Q: What surface does the binder cover?

A: A mostly helical patch on a group 2 family glycosyltransferase from Bacteroidales, bordered by strands and loops. It mixes exposed hydrophobic side chains with lysines and arginines.

Q: The target sequence is: MKIVDCPKVTVVIATFNVGRTISSAIESLINQTYPNWECLVIDGGSKDNTIDILKLYKQKESRVDFISEPDNGIYDAFNKGWKKAKGEWILYLGADDFLFPSGIAELMKHSDEADVIYGDCELRFGHSSKIRGNLPITCIKYRLPACHQSFVMKRSVIERLGGFRLQYKVYGDFDLIQRAYIADFNFKETKSVISSFFVGGVSSDNISAEFERCRVMKANKSMTLPELLIIKNICLKMALKLWHIFK

The starting minibinder is: MFFDEYFNEEFFEDLSDELFEEEDPDDLSESDKEFIAFMLFLFLSDLFGGDYSDEDFEEFKRRLFKR

A model of the two together, with the target as the first chain:
């Protein structure tokens, strides 16, 4: 793979008190087969050893840099990230997740034919893992077709859309990608496994997140009566909660 | 009722994907699947009304845990 044919990818990682996991995330970037990447860590003012670890990586690896200042949540950090990025393409990676060694390279095979590219991801449960195959982009009307860490998007697309909307706490990524679809940007999927996402194992009570998903769909007019979709998801979460109680 | 409008392919795809992101279906016993499907079916039936048969429940369960 030649540098002249490799558009630069900025990997943005938002961090807040993630000293236990950030090293694995950054090491997964150092191990990428794709050569033309940078990592920009946007730290929200960590109080643990996160900053000490980031300083060590900045000294060790010239493609890693960071800024640290208070923020108003993950999407505020994500907006700082794309605005400061030097790469033509942006990938957002969770501080407790990682990319497979060929992940960026597999996405970037499609860089000359799309504005947004996505692939498969691994979901890690506490005791098992499973590959989540991606879905057709038409599913964006009601859900992300892949894990956000398995997307790469042109910086110019994010800029044209105005970035992430900060009223969203959970579904800001769904909102941005949905807006990109509605604006008729070009999407391309690959069946390669790009990233590994940690599920956390135990479902928390996220009823407020379901209402936010509804607000995204209503704001973007992506689906008729999204409230009914939310009702079924609340019922599912109730069923799972009862199952955990009686199991 | 709205319930009939939402028992389409997109309904089950989203519901199954939500469940799959919460639990690994391969770790669920047949009795686990039965309990989850039954409670979910009961909640949805109560909210949207209508008379549902045992065959409706079995089809719902099959579609929820397909493959």
């Amino acid at each position: 793979m030649k540098i002249v044919d490799c558009p630069k990818v900025t990997v943005v990682i938002a961090t807040f008190n993630v000293g236990r996991t950030i090293s694995s995330a950054i090491e997964s970037l150092i191990n990428q087969t794709y050569p033309n990447w940078e990592c920009l860590v946007i730290d929200g003012g960590s109080k643990d050893n996160t900053i000490d670890i980031l300083k060590l990586y900045k000294q060790k690896e010239s493609r890693v840099d960071f800024i640290s200042e208070p923020d108003n949540g993950i999407y505020d950090a994500f907006n700082k990230g794309w605005k400061k990025a030097k790469g033509e393409w942006i990938l957002y990676l969770g501080a407790d997740d990682f990319l497979f060694p060929s992940g960026i390279a597999e996405l970037m095979k499609h860089s000359d034919e799309a504005d947004v590219i996505y692939g498969d991801c691994e979901l890690r449960f506490g005791h098992s893992s499973k590959i989540r195959g991606n879905l057709p982009i038409t599913c964006i009307k009601y859900r992300l077709p892949a894990c956000h860490q398995s997307f790469v998007m042109k910086r110019s697309v994010i800029e044209r859309l105005g970035g992430f909307r900060l009223q969203y706490k959970v579904y800001g990524d769904f909102d941005l990608i949905q807006r990109a679809y509605i604006a008729d940007f070009n999407f391309k999927e690959t069946k390669s496994v790009i990233s590994s996402f940690f599920v956390g194992g135990v479902s928390s009570d996220n009823i407020s997140a379901e209402f936010e998903r509804c607000r995204v769909m209503k704001a973007n007019k992506s689906m008729t009566l999204p409230e009914l979709l939310i009702i079924k998801n609340i019922c599912l979460k109730m069923a799972l909660k009862l199952w955990h109680i009686f199991k | 009722m709205f319930f009939d409008e939402y028992f389409n392919e997109e309904f089950f795809e989203d519901l199954s994907d939500e469940l799959f992101e919460e639990e690994d279906p391969d770790d669920l016993s047949e009795s686990d699947k039965e309990f989850i499907a039954f409670m979910l079916f009961l909640f949805l039936s109560d909210l949207f009304g209508g008379d549902y048969s045992d065959e409706d429940f079995e089809e719902f369960k099959r579609r929820l845990f397909k493959r």

How should I read the results?

A: All structures and binding effects here are inferred by computation, not observed. Numbers up to 67 denote binder residues, and those above 100 denote target residues.

Q: What do E22L, D27E and M39A do to the starting design?

A: They give a predicted gain and become the running best. The start has no reliable placement, whereas now Leu22 lies against Lys237 and Leu240, loop residue Glu27 meets Ser128, and Ala39 fits against Ala239. Leucine plausibly suits its greasy neighbours better than glutamate, though the edits' effects cannot be separated.

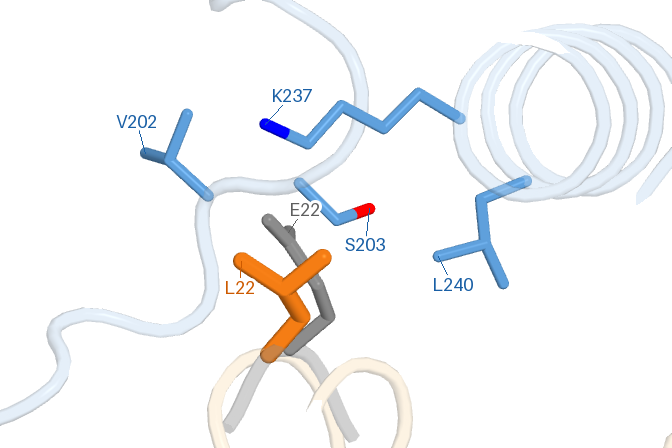
E22L near target Lys237 and Leu240, with the old side chain gray, the new one orange and target residues blue. These views use one predicted model apiece and draw its polar contacts as dashes; the text follows the consensus of the predictions, so the two can differ.

Q: And E18W with F35Y?

A: A large predicted loss. Glu18, in helix 2, forms salt bridges with Arg143, Arg213 and Lys237, which tryptophan cannot replace. Tyrosine adds a hydroxyl where Phe35, in helix 3, nestles against Leu242, Trp243 and Phe246. Either could explain why the mutant has no dependable pose.

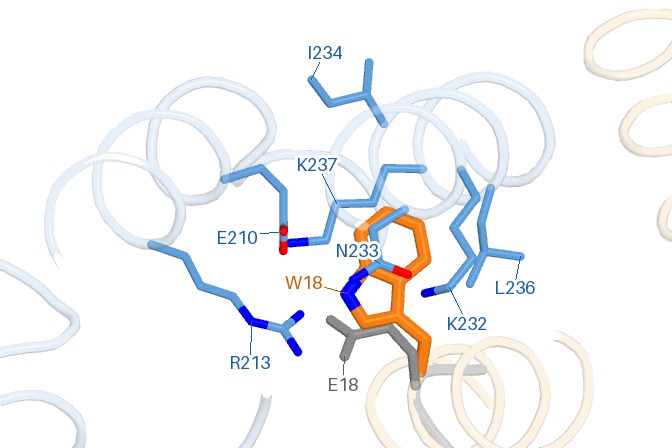
E18W overlaid on the earlier pose, near target Arg213, Asn233 and Lys237.

Q: What about E27Q, F35N and I36M?

A: Predicted binding is reduced, and the placement is again uncertain. Glu27 loses its charge beside Ser128, small polar asparagine replaces the Phe35 ring, and flexible methionine replaces Ile36 against Leu240 and Trp243. Poorer hydrophobic packing is a likely cause.

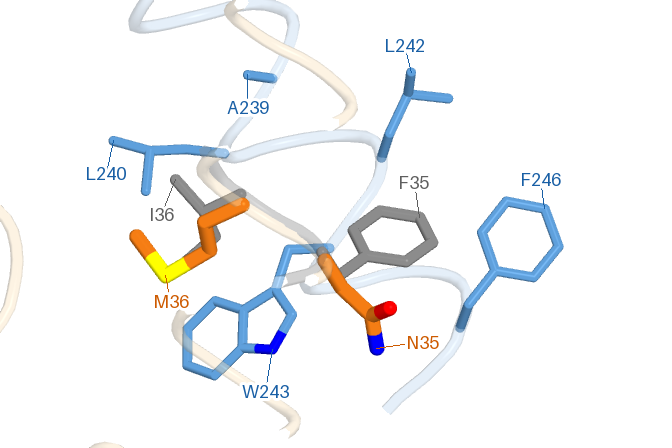
I36M and F35N near target Leu240, Trp243 and Phe246.

Q: How do F43M and F48T fare?

A: The modelled interaction gets stronger, so both edits stay. In helix 3, Met43 keeps phenylalanine's contacts with Cys235, Met238 and Ala239, though not Leu242, and Thr48 gives up Leu228. Elsewhere, Glu13 and Asp14 gain hydrogen bonds to Tyr142 and Asn233, while Glu18 loses Arg213. Less bulk may let the binder settle differently.

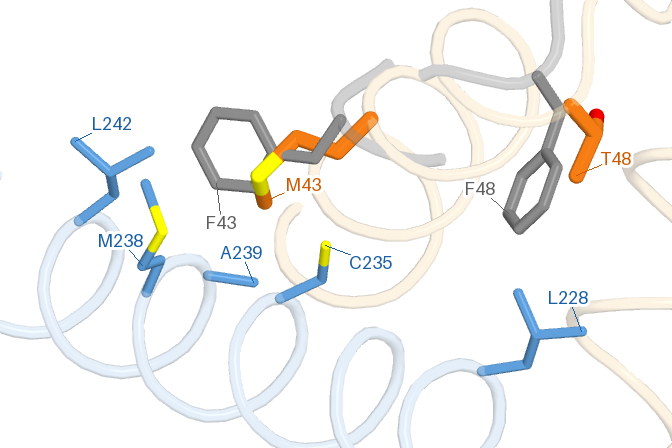
F43M and F48T near target Leu228, Cys235 and Met238.

Q: What happens with F20S, E23V and L40I?

A: This mutant is predicted to bind much more tightly and becomes the running best. Ile40 adds Ala239 to leucine's contacts with Cys235 and Leu236, and Glu18 regains Arg213. Yet Ser20 abandons most of phenylalanine's packing on Leu123, Lys130 and Arg132, and Val23 loses a hydrogen bond to His244, only grazing Leu240 and Trp243. The contacts hardly account for so large a gain.

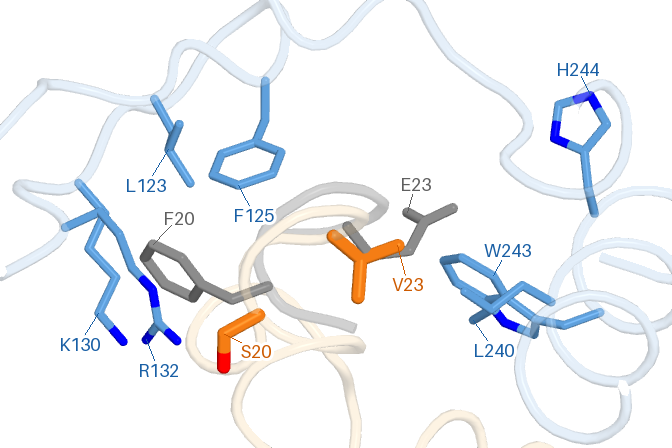
F20S and E23V near target Leu123, Arg132, Trp243 and His244.

Q: And S31K, F38R, D46A and L47I, all in helix 3?

A: Predicted binding is improved, and all four carry forward. Ile47 rests on Ile231, which leucine only brushes, and Leu19 picks up Leu240. The other three positions make no lasting target contact before or after, so any contribution is probably indirect, perhaps through helix stability.

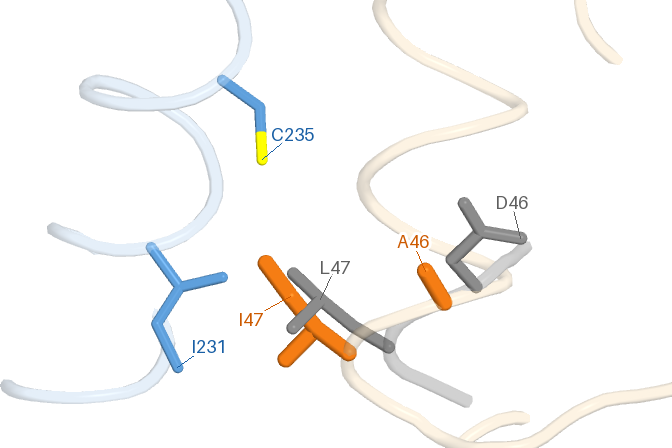
L47I and D46A near target Ile231 and Cys235.

Q: What follows from D17W, F35L and L44M?

A: A predicted loss. Trp17 spreads over Arg132, Leu135, Arg143, Pro145 and Ala146, far beyond aspartate's reach, and Met44 adds Ile231 and Lys232 to Cys235. But Leu35 retains only a faint touch on Phe246. Losing the aromatic ring may outweigh the new contacts.

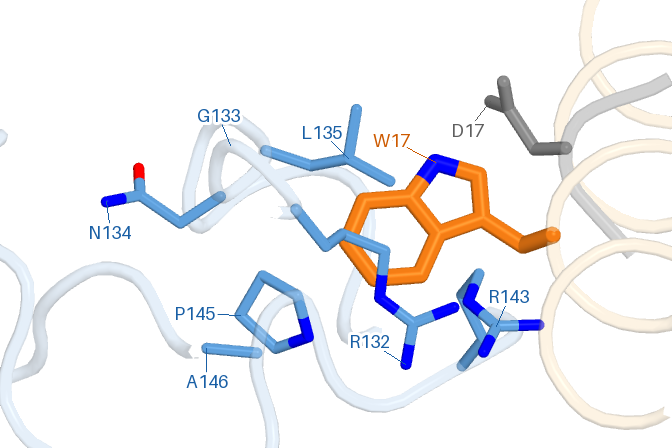
D17W near target Arg132, Leu135 and Arg143.

Q: How about L15V and D24L?

A: The modelled interaction gets much weaker. Val15 still meets Lys232 and Leu236, with a shorter side chain less suited to a helix. In the loop, Leu24 keeps Phe125 and adds Lys130, but lacks aspartate's hydrogen bond to Ser128. Glu18 also loses Arg213, and Leu22 loses Lys237, suggesting a wider shift.

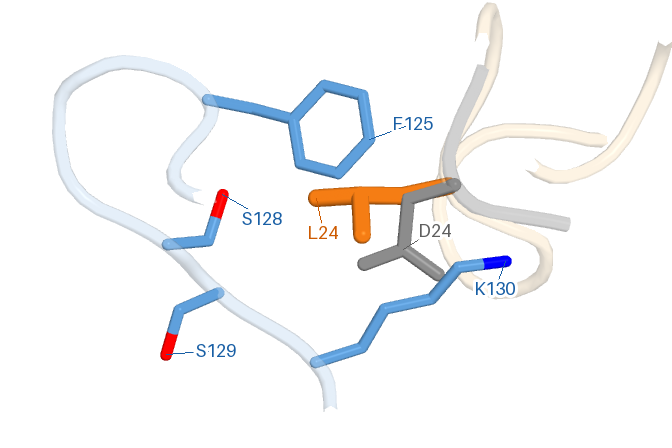
D24L near target Phe125, Ser128 and Lys130.

Q: And D14L with E21S?

A: The mutant is predicted to bind more weakly. Leu14 still touches Tyr142 and Lys232, but Asp14's salt bridges to Arg143 and Lys232 disappear, as do Glu21's to Arg132 and Arg143. Asp17 takes up both arginines, apparently without making up the difference.

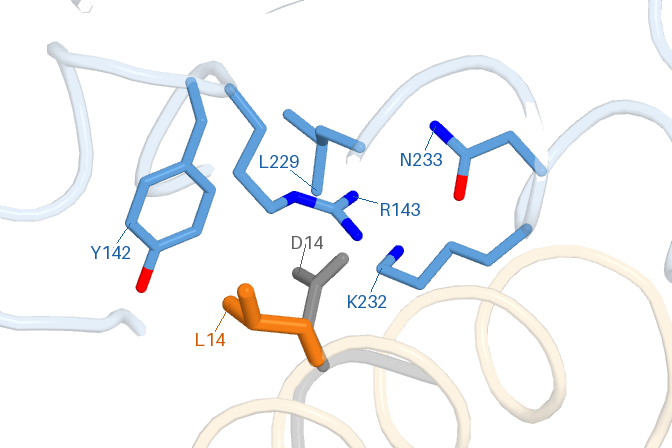
D14L near target Tyr142, Arg143 and Lys232.

Q: What do E21N and D24G do?

A: Predicted binding is sharply reduced. Asn21 lies against Leu123 and Arg132 but has no charge to pair with the arginines. Gly24 drops the Ser128 hydrogen bond and may loosen the loop. Both mutants that replace Asp24 fare much worse, although each carries another edit.

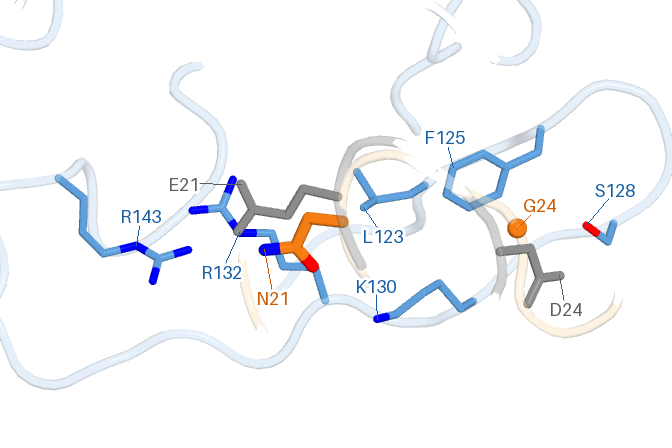
E21N and D24G near target Ser128, Arg132 and Arg143.

Q: What about Y6H, F35Q and I47V?

A: Together they bring a predicted loss. His6, in helix 1, lacks tyrosine's hydrogen bond to the Leu228 backbone. Gln35 only skims Trp243, and the shorter Val47 scarcely reaches Ile231. All three contacts thin out, so the blame may be shared.

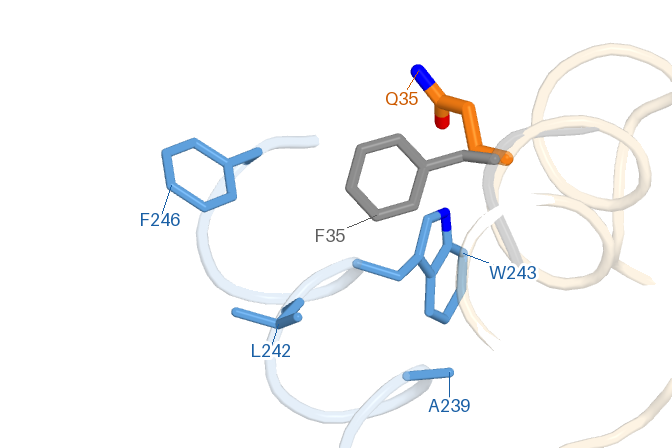
F35Q near target Leu242, Trp243 and Phe246.

Q: And L15D, L19M and L28M?

A: The predicted loss is large, with no trustworthy pose. These leucines cover Lys232 and Leu236, Leu236 and Leu240, and Trp243, respectively. Putting a charge against Leu236 is probably costly, and the methionines may fit less snugly.

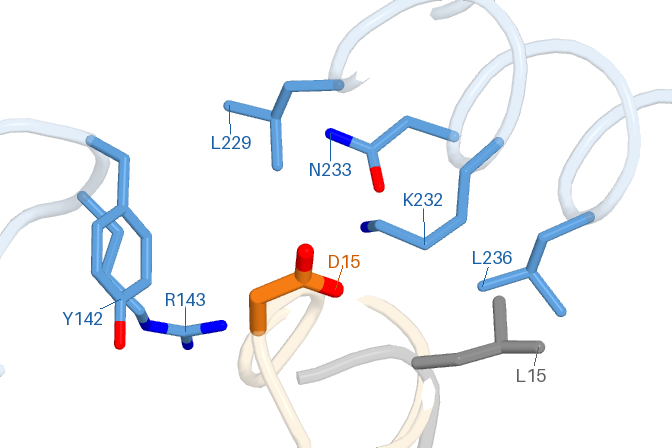
L15D overlaid on the earlier pose, near target Lys232 and Leu236.

Q: How do D17E and P25W fare?

A: The modelled interaction gets weaker. The longer Glu17 gains a salt bridge to Arg132 and firmer contact with Leu135 and Arg143, while Trp25 loses proline's light touch on Lys130. Proline may help shape the loop, and Glu18 now sits near the like-charged Glu210, but the cause is unclear.

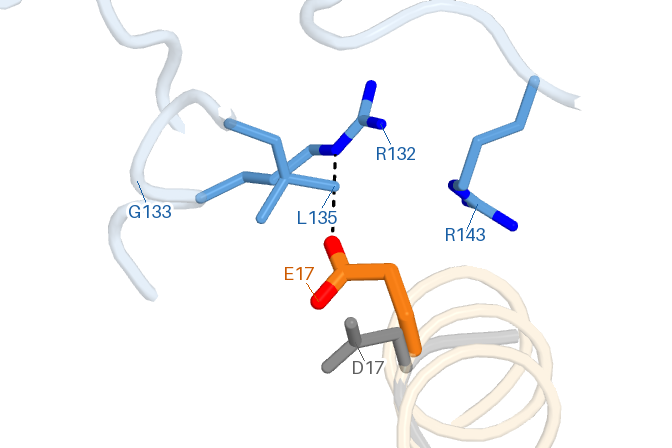
D17E near target Arg132, Leu135 and Arg143.

Q: What happens with F11E, E21F and L22M?

A: Predicted binding is reduced. Glu11 swaps packing on Lys232 for a salt bridge, while Asp14 loses its own to that lysine. Phe21 reaches Leu123, Cys147 and Phe197 but forfeits both arginine salt bridges, and Met22 keeps leucine's partners. Hydrophobic contact seems a poor substitute for charge at position 21.

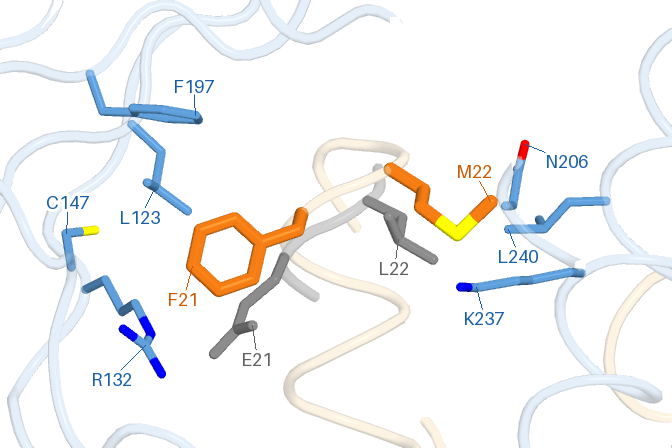
E21F and L22M near target Arg132, Phe197, Lys237 and Leu240.

Q: And L22Y, V23F, L28F and M43F?

A: This mutant is predicted to bind far more weakly and has no clear placement. Rings replace Leu22 at Lys237 and Leu240, Val23 and Leu28 near Trp243, and Met43 over Cys235, Met238 and Ala239. Their combined bulk may crowd the interface.

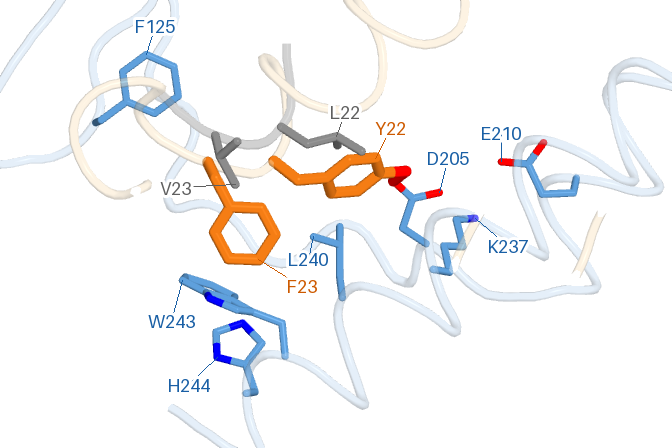
L22Y and V23F near target Lys237, Leu240 and Trp243.

Q: Which design is best overall?

A: The mutant that adds S31K, F38R, D46A and L47I to the earlier gains. It has a confidently modelled interface and is predicted to bind far more tightly than the start.

Its sequence is: MFFDEYFNEEFFEDLSDELSELVDPDELSEKDKEFIARAIFLMLSAITGGDYSDEDFEEFKRRLFKR

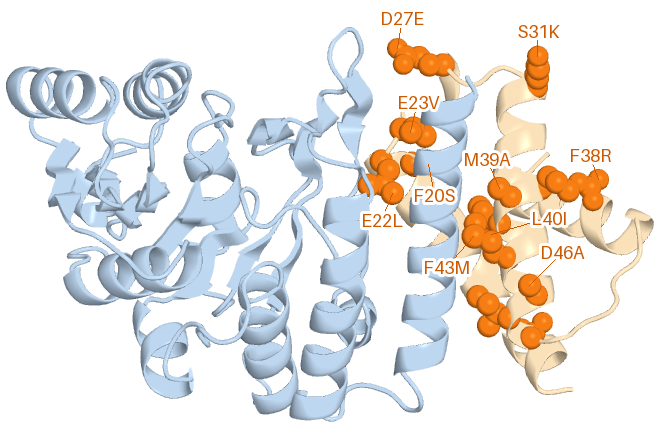
The final complex, with the target pale blue, the binder pale orange and side chains that differ from the start as orange spheres.

Q: What does this target want from a binder?

A: The predictions favor aliphatic side chains along the target helix from Ile231 to Trp243: leucines at 15, 19, 22 and 28, isoleucines at 36, 40 and 47, small Ala39 and flexible Met43. They favor Phe35 against Leu242, Trp243 and Phe246, since every mutant replacing it loses ground. Acidic Asp14, Glu18 and Glu21 pair with the target's Arg132, Arg143, Arg213 and Lys232, while Asp24 and Tyr6 supply hydrogen bonds.

Because the edits come in groups, each preference is an inference. The predictions argue against neutralizing those acids, putting polar groups into the hydrophobic face, or crowding it with rings, and extra contacts alone do not ensure a predicted gain.